User: The target is restriction endonuclease subunit S from Campylobacter, possibly just one domain of it.

Target sequence: MKNFKDSGIEWLGEIPEHWEIKPLKAVFNQRNEQNTNLKLHTILSLIKDIGVVPYEEKGNIGNKSKEDLQSYKIARINDLVLNKMNAVIGSLGVSAYNGLVSPIYLVFYINSPKYLMSYYSYLFQIKNVQKFLKIYAYGIMEIRESIDYLDFKKMSLPVPPPKEQEQIANFLDEKCEKIDLLIEKTEKQIKLIKEYKTTLINQAVCGRINL

Starting minibinder sequence: MRRSLTLSARIEKISRLLEDFFDEIIELEKNGEISPETIREDFEEIEDFVKEFFGEDGTPEGFLRFVFAS

The predicted pose of the binder on its target:
Amino acid sequence: MKNFKDSGIEWLGEIPEHWEIKPLKAVFNQRNEQNTNLKLHTILSLIKDIGVVPYEEKGNIGNKSKEDLQSYKIARINDLVLNKMNAVIGSLGVSAYNGLVSPIYLVFYINSPKYLMSYYSYLFQIKNVQKFLKIYAYGIMEIRESIDYLDFKKMSLPVPPPKEQEQIANFLDEKCEKIDLLIEKTEKQIKLIKEYKTTLINQAVCGRINL
Amino acid sequence: MRRSLTLSARIEKISRLLEDFFDEIIELEKNGEISPETIREDFEEIEDFVKEFFGEDGTPEGFLRFVFAS
């Protein structure tokens, strides 16, 4: 019989007794890799609600000096990227690309099989988690005082066994696929309805509707 | 590009699409332009999906908390 315990994490509540709780610094490593040789040229942007995407407008990289591009942080495939500025609340994503990100981003990687990025990627999408990430990562800039960045590394995270992390991530992947199918279906139905309305309006304007 | 949506963004988008869908359907039904039976079947399918993901008492955030707490 599973027993539950108070996690001590405000947004999470109770968790299974066999789950661990560890500080963020025990789960994630911050990537501080410089683009010294300018080998990476793809600029990545973190777009709210979409995630990390290449910013491939013509002239974008051509508008940046070598000195500017050297200040950019390297993000690698499977890195977690989040915006530490409070102007874009809850901006985070896992990169599918190697590229350069703005210095305003934090970049994290996982180098242990004890922790699955797919699980933590979903965890960090919860709005209450994002609220606490903002407090820990940015300090409290909106109240005009910075909180020590060191508190971010101490943020408590749940650590299920790796198999349970995988099971939770797979469950959420399946739900995302189902939602994507329903979005597509609903968009098609709305399009058909709008086309029907346009046809009726055109017939009315042209005097072709028979009642 | 829609593939990279977060779960929260997916839930928000489908909720907005359902609102738009109902607004369009209600207007056409009021004007007698569309059969209620066809609209009802499509509406029930989308409503069942929303109930599956939100639950009767849940929000997108509450659903995610339930999954992670389980």
């Amino acid at each position: 019989m599973k027993n539950f315990k108070d996690s001590g994490i405000e947004w999470l509540g109770e968790i299974p007794e066999h789950w661990e709780i560890k500080p963020l610094k025990a789960v994630f490593n911050q990537r501080n890799e410089q683009n010294t040789n300018l080998k990476l040229h793809t600029i990545l942007s973190l777009i709210k609600d979409i995630g990390v995407v290449p910013y491939e407008e013509k002239g974008n990289i051509g508008n940046k000096s070598k000195e500017d591009l050297q200040s950019y942080k390297i993000a690698r495939i499977n890195d977690l990227v989040l915006n530490k500025m409070n102007a874009v609340i809850g901006s985070l994503g896992v990169s599918a690309y190697n590229g350069l990100v703005s210095p305003i981003y934090l970049v994290f990687y996982i180098n242990s099989p004890k922790y699955l990025m797919s699980y933590y990627s979903y965890l960090f999408q919860i709005k209450n988690v994002q609220k606490f990430l903002k407090i820990y990562a940015y300090g409290i800039m909106e109240i005009r005082e910075s909180i020590d960045y060191l508190d971010f590394k101490k943020m408590s995270l749940p650590v299920p066994p790796p198999k349970e992390q995988e099971q939770i991530a797979n469950f959420l992947d399946e739900k995302c696929e189902k939602i994507d199918l329903l979005i597509e279906k609903t968009e098609k139905q709305i399009k058909l309805i709008k086309e029907y309305k346009t046809t009726l309006i055109n017939q009315a304007v042209c005097g072709r509707i028979n009642l | 590009m829609r593939r990279s949506l977060t779960l929260s963004a997916r839930i928000e988008k489908i909720s907005r699409l359902l609102e738009d869908f109902f607004d369009e359907i209600i207007e056409l039904e009021k004007n007698g332009e569309i059969s209620p039976e066809t609209i009802r079947e499509d509406f029930e399918e989308i409503e069942d999906f929303v109930k599956e993901f939100f639950g009767e008492d849940g929000t997108p955030e509450g659903f995610l908390r339930f999954v992670f707490a389980s």

Expert: All structures and binding outcomes here are computed predictions, and none comes from an experiment.

User: What does Phe49Met, in the binder's second helix, do as a first step?

Expert: Predicted affinity rises. Phe49 lies against the target's Ile179, whereas methionine meets Leu182 and Lys185 further along the same target helix. A flexible, nonpolar chain may fit this surface better than a rigid ring. Elsewhere, binder Leu7 gains target Tyr122, binder Phe63 gains target Lys175, and binder Glu12 forms a salt bridge with target Lys127. This design becomes the template, the best so far and the base for further mutations.

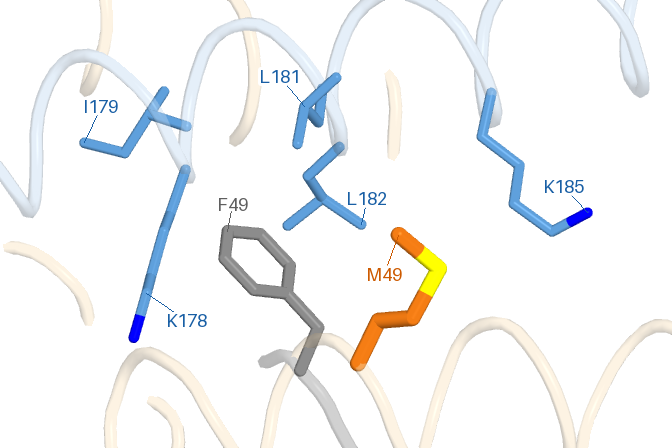
Phe49Met, with the old side chain in gray, the new one in orange and target residues, including Ile179, Leu182 and Lys185, in blue. Only one of the repeated predictions is pictured each time, with dashes for its possible hydrogen bonds; some don't hold up in repeat predictions, and the text doesn't count them.

User: What about Phe53Lys, a turn further along?

Expert: The predicted effect is negative. The phenylalanine ring covers the target's Lys175, Lys178 and Ile179, and lysine keeps only Lys178. The likely cost is lost hydrophobic packing, together with a positive charge placed beside target lysines. The template keeps Phe53.

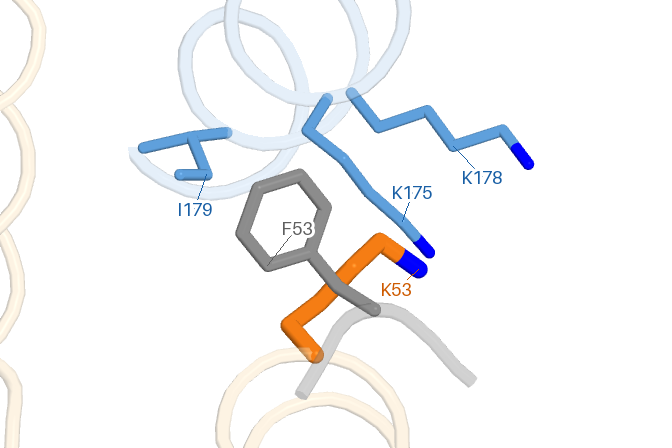
Phe53Lys beside target Lys175, Lys178 and Ile179.

User: How does Phe68Leu fare in the third helix?

Expert: Predicted affinity is about the same. Leucine fills the same hydrophobic patch, formed by the target's Tyr119, Tyr122, Leu123, Ile126 and Leu172, and adds a backbone hydrogen bond to Tyr119. The patch apparently needs no aromatic ring, but without a gain the mutation is not carried forward.

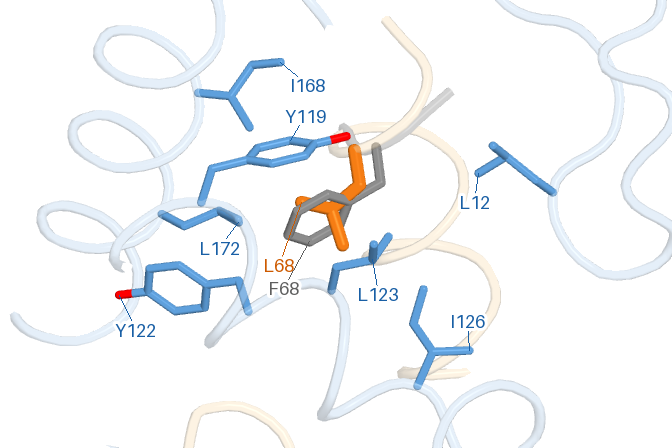
Phe68Leu among target Tyr119, Tyr122, Leu123, Ile126 and Leu172.

User: And Val67Phe, next door?

Expert: The predicted effect is neutral. Valine touches the target's Leu172, and phenylalanine extends to Ile168 and Phe171 as well. However, binder Phe68 loses target Leu123, which may offset the added packing. Val67 stays.

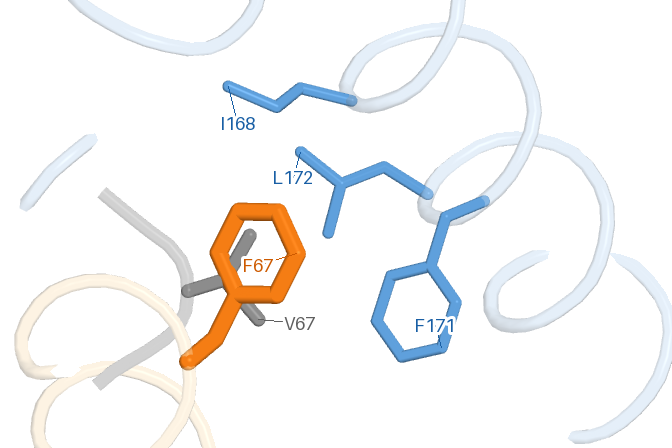
Val67Phe with target Ile168, Phe171 and Leu172.

User: What happens with Ile46Val in the second helix?

Expert: Predicted affinity holds steady, so the template is unchanged. Isoleucine rests on the target's Lys185, while the shorter valine only grazes Thr186 and Gln189. That packing seems to contribute little. The salt bridge from binder Glu12 to target Lys127 also disappears, suggesting that it too is dispensable.

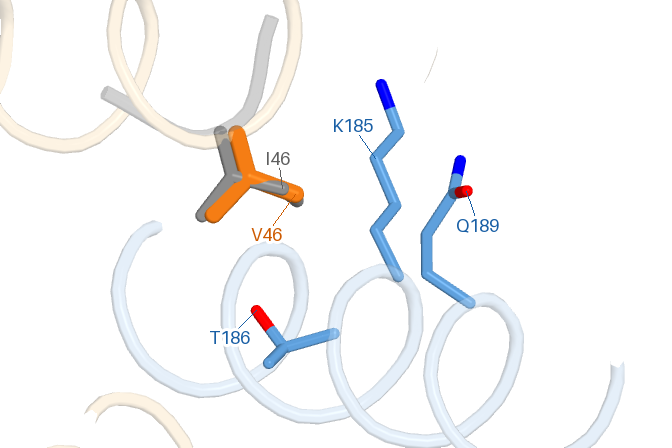
Ile46Val near target Lys185, Thr186 and Gln189.

User: What comes of Leu7Lys, at the start of the first helix?

Expert: Predicted affinity falls sharply. Leu7 sits against the target's Tyr122 and Cys176 and makes a backbone hydrogen bond to Gln125. With lysine, the binder has no reliably predicted placement, so its new contacts cannot be read. A plausible cause is the cost of burying a charge in a largely nonpolar site. Leu7 is retained.

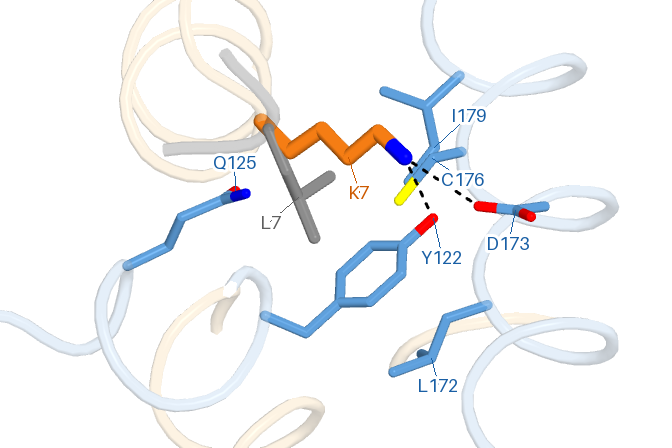
Leu7Lys with target Tyr122, Gln125, Cys176 and Ile179.

User: What does Arg3Lys do in the N-terminal loop?

Expert: It makes no real difference to predicted affinity. Arginine lies on the target's Ile50 and Val53, while lysine finds no consistent partner. This contact near the end of the chain is probably peripheral. The template keeps arginine.

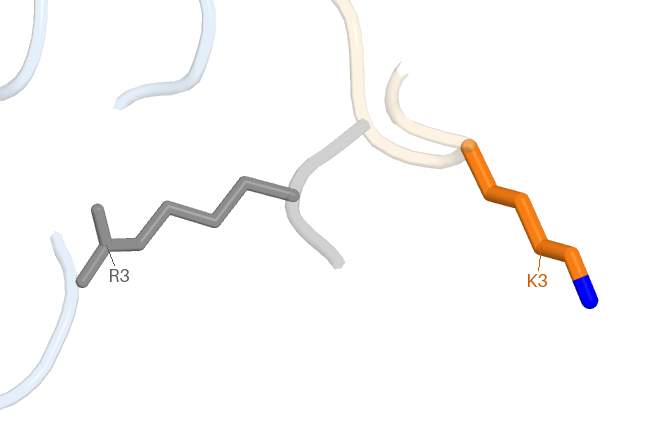
Arg3Lys, with the old binder overlaid on the new pose and no target residue near enough to be drawn.

User: How about Glu33Lys, in the loop after the first helix?

Expert: The predicted effect is neutral, and Glu33 remains. Glutamate touches the target's Leu200 and has a backbone hydrogen bond with Tyr196, whereas lysine makes no lasting contact. Binder Ile39 picks up Tyr196, which may compensate. Since the glutamate has no salt bridge to the target, reversing its charge probably costs little.

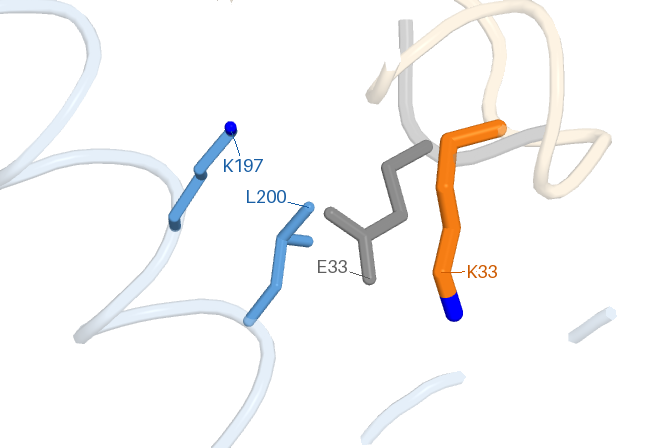
Glu33Lys near target Lys197 and Leu200.

User: What is the result of Leu17Met, midway along the first helix?

Expert: Predicted affinity barely moves. Leucine packs against the target's Ile183, Thr186, Glu187 and Ile190, and methionine keeps all but Ile190. A flexible nonpolar chain of similar size seems an adequate substitute, though it is not adopted.

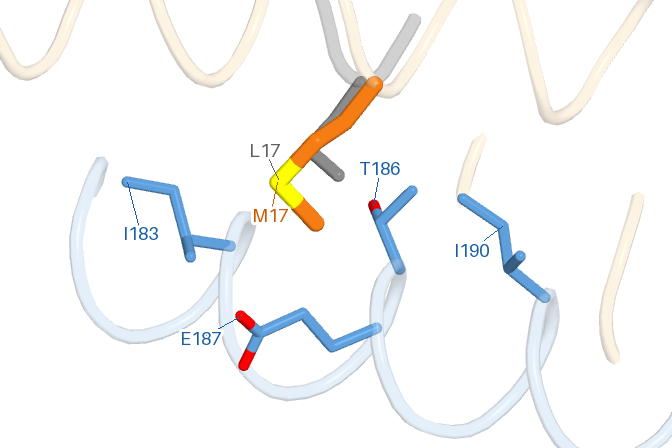
Leu17Met against target Ile183, Thr186, Glu187 and Ile190.

User: And Leu17Phe at the same position?

Expert: Predicted affinity falls. Phenylalanine touches the same target residues as leucine, but other contacts along the helix go: binder Lys13 loses its salt bridge to target Glu187, and binder Glu24 and Leu28 lose target Lys194 and Ile193, respectively. The rigid ring may disturb how the helices lie together, where leucine and methionine can both be accommodated. Leu17 stays.

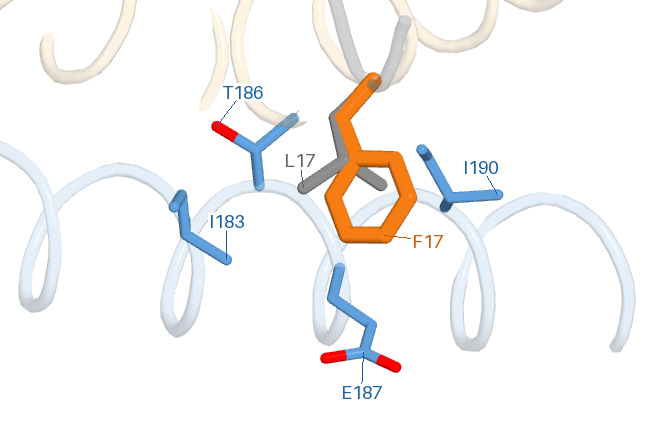
Leu17Phe against target Ile183, Thr186, Glu187 and Ile190.

User: What does Glu61Asp do in the third helix?

Expert: Predicted affinity is essentially unchanged. Glutamate hydrogen-bonds to the backbone of the target's Lys127, while the shorter aspartate forms a salt bridge with its side chain. Binder Glu12 loses its own bridge to that lysine, so the result looks like one acidic partner replacing another. The template keeps Glu61.

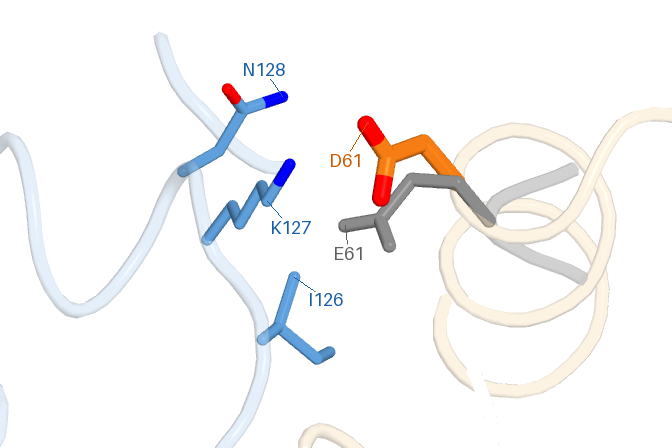
Glu61Asp beside target Ile126, Lys127 and Asn128.

User: How does Val67Thr turn out?

Expert: Its predicted effect is neutral, and it is set aside. Threonine keeps valine's contact with the target's Leu172 and adds Phe171. The two side chains have nearly the same shape, and the hydroxyl appears to be tolerated, perhaps because this position is only partly buried.

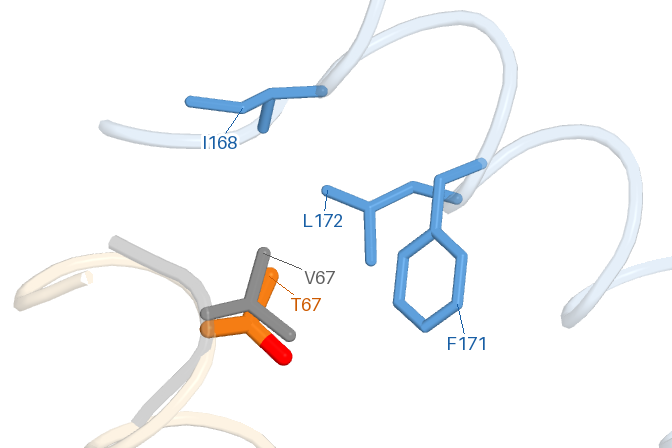
Val67Thr with target Ile168, Phe171 and Leu172.

User: What about Arg65Lys, also in the third helix?

Expert: There is no appreciable change in predicted affinity. Arginine only brushes the target's Trp11, and lysine is similarly loose against Trp11 and Leu12. With the charge preserved and so little contact, there is probably not much to gain or lose. Arg65 remains.

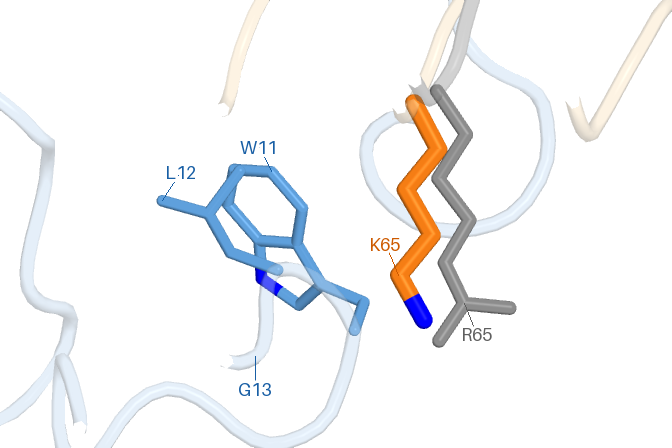
Arg65Lys near target Trp11 and Leu12.

User: What follows from Leu18Phe in the first helix?

Expert: Predicted affinity stays level. Leucine hardly reaches the target's Thr186, while the larger ring packs against Leu182. Other contacts shift both ways: binder Leu64 and Phe68 gain target Ile126 and Ile168, but binder Glu45 and Phe63 lose packing on target Lys185 and Lys175. These may cancel, and the template keeps leucine.

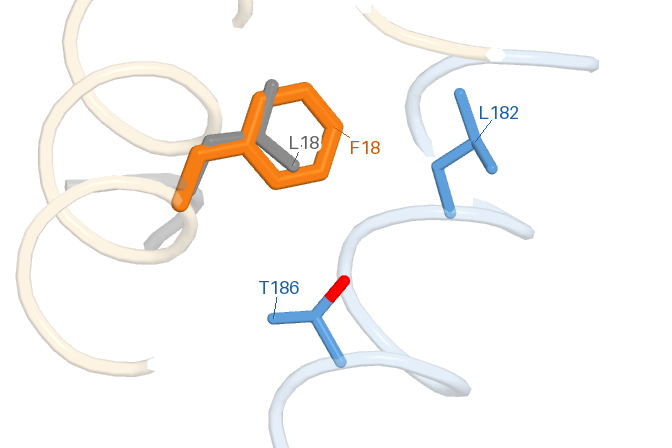
Leu18Phe with target Leu182 and Thr186.

User: And Arg10Lys, earlier in that helix?

Expert: The predicted effect is strongly positive. Both side chains form a salt bridge with the target's Asp180 and pack on Ile179, but lysine trades Cys176 for Ile183. Nearby, binder Leu5, Leu7 and Ile14 gain target Asp49, Ile179 and Thr186, respectively, and binder Glu12 no longer sits close to the like charge of Asp49. The slimmer lysine may let the helix settle more snugly while preserving the charge pair. This design, carrying Phe49Met and Arg10Lys, becomes the template.

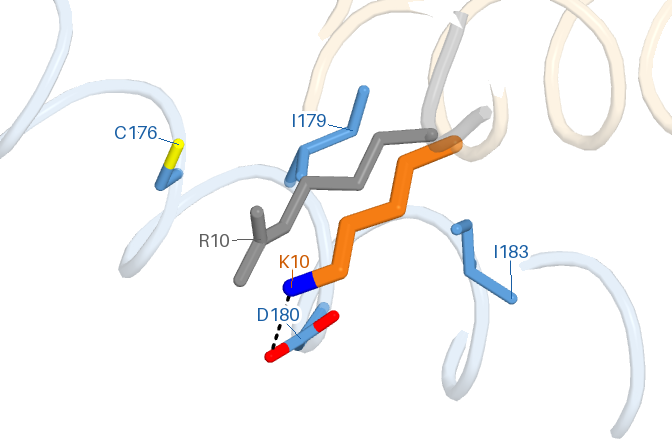
Arg10Lys with target Cys176, Ile179, Asp180 and Ile183.

User: What does Val67Tyr do on this template?

Expert: Predicted affinity falls, so Val67 stays. Tyrosine keeps the target's Leu172 and adds Phe171, but binder Phe63 loses Phe171, binder Leu7 loses target Ile179, and binder Glu12 is again near target Asp49. Phenylalanine and threonine are each tolerated on the earlier template, so neither a ring nor a hydroxyl alone explains this. Their combination may shift the binder, or the new template may be less accommodating.

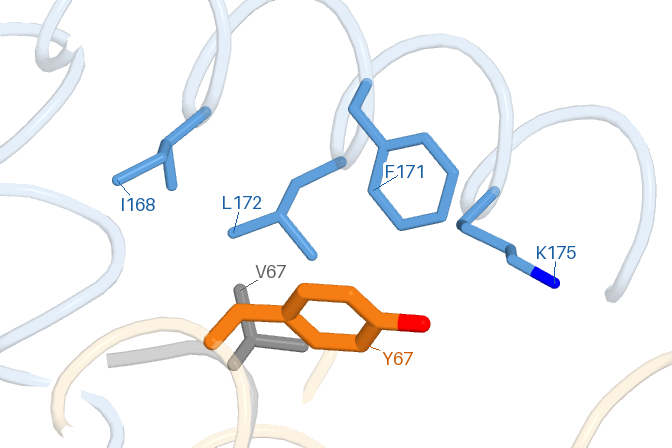
Val67Tyr with target Ile168, Phe171, Leu172 and Lys175.

User: How does Thr6Met, just before the first helix, compare?

Expert: The predicted effect is neutral. Both residues touch the target's Asp49 and Ile50 and make a backbone-to-backbone hydrogen bond with Asp49, and methionine also reaches Gln125. The main chain may matter more here than the side chain. Thr6 is kept.

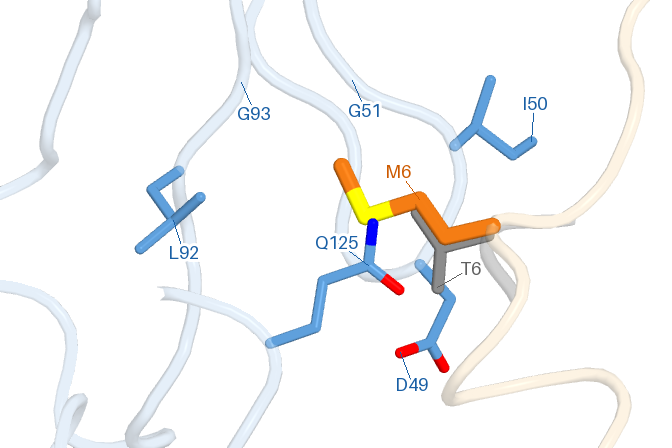
Thr6Met near target Asp49, Ile50 and Gln125.

User: What about Ile25Leu, late in the first helix?

Expert: Predicted affinity is much the same, and the mutation is not taken up. Either isomer packs against the target's Ile193, so the branching seems unimportant. Binder Glu24 gains a salt bridge to target Lys194, while binder Asp42 loses one to target Lys185.

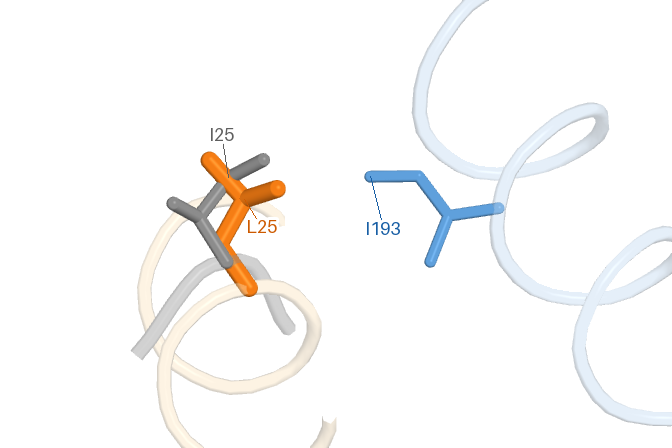
Ile25Leu against target Ile193.

User: Which design is best overall?

Expert: It is the template with Phe49Met and Arg10Lys. Its predicted affinity is far above that of the starting design, and its interface is modelled with confidence.

Final sequence: MRRSLTLSAKIEKISRLLEDFFDEIIELEKNGEISPETIREDFEEIEDMVKEFFGEDGTPEGFLRFVFAS

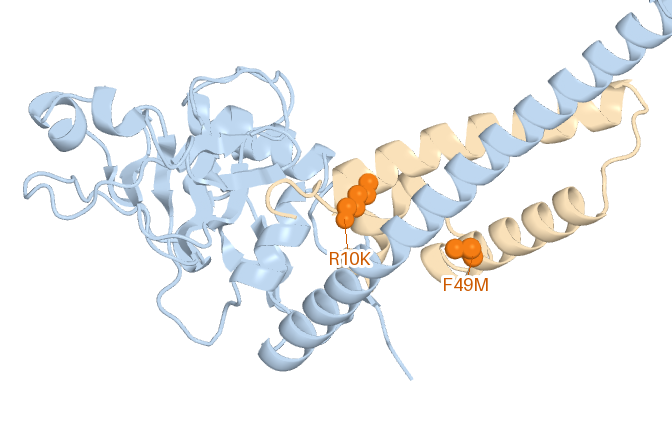
The final complex, with the target in pale blue, the binder in pale orange, and the changed side chains, Lys10 and Met49, as orange spheres.

User: What does this target want from a binder?

Expert: The predictions favor nonpolar side chains along the target's long helix, from Ile168 to Leu200, with complementary charges alongside. Binder Leu7 appears to anchor one end, against target Tyr122, Leu172, Cys176 and Ile179. At binder position 10, lysine is much preferred to arginine, pairing with target Asp180 while packing on Ile179 and Ile183. Position 17 suits leucine or methionine against target Ile183. Binder Ile14 and Phe21 continue this nonpolar stripe, though neither is varied here, and position 25 takes isoleucine or leucine against target Ile193.

On the binder's second helix, the predictions favor methionine over phenylalanine at 49, facing target Leu182, and phenylalanine over lysine at 53, covering target Lys175, Lys178 and Ile179. On the third, either phenylalanine or leucine at 68 fills the patch around target Tyr122, Leu123 and Ile126. In the final model, binder Lys13 pairs with target Glu187, and binder Glu24 and Glu27 with target Lys197. The substitutions at binder positions 3, 6, 18, 33, 46, 61 and 65 make little predicted difference.

The changes to avoid are lysine at the nonpolar binder positions 7 and 53, phenylalanine at 17 and, on the final template, tyrosine at 67. A bigger side chain that touches more of the target does not by itself raise predicted affinity, and what seems to count is whether the rest of the binder stays well seated.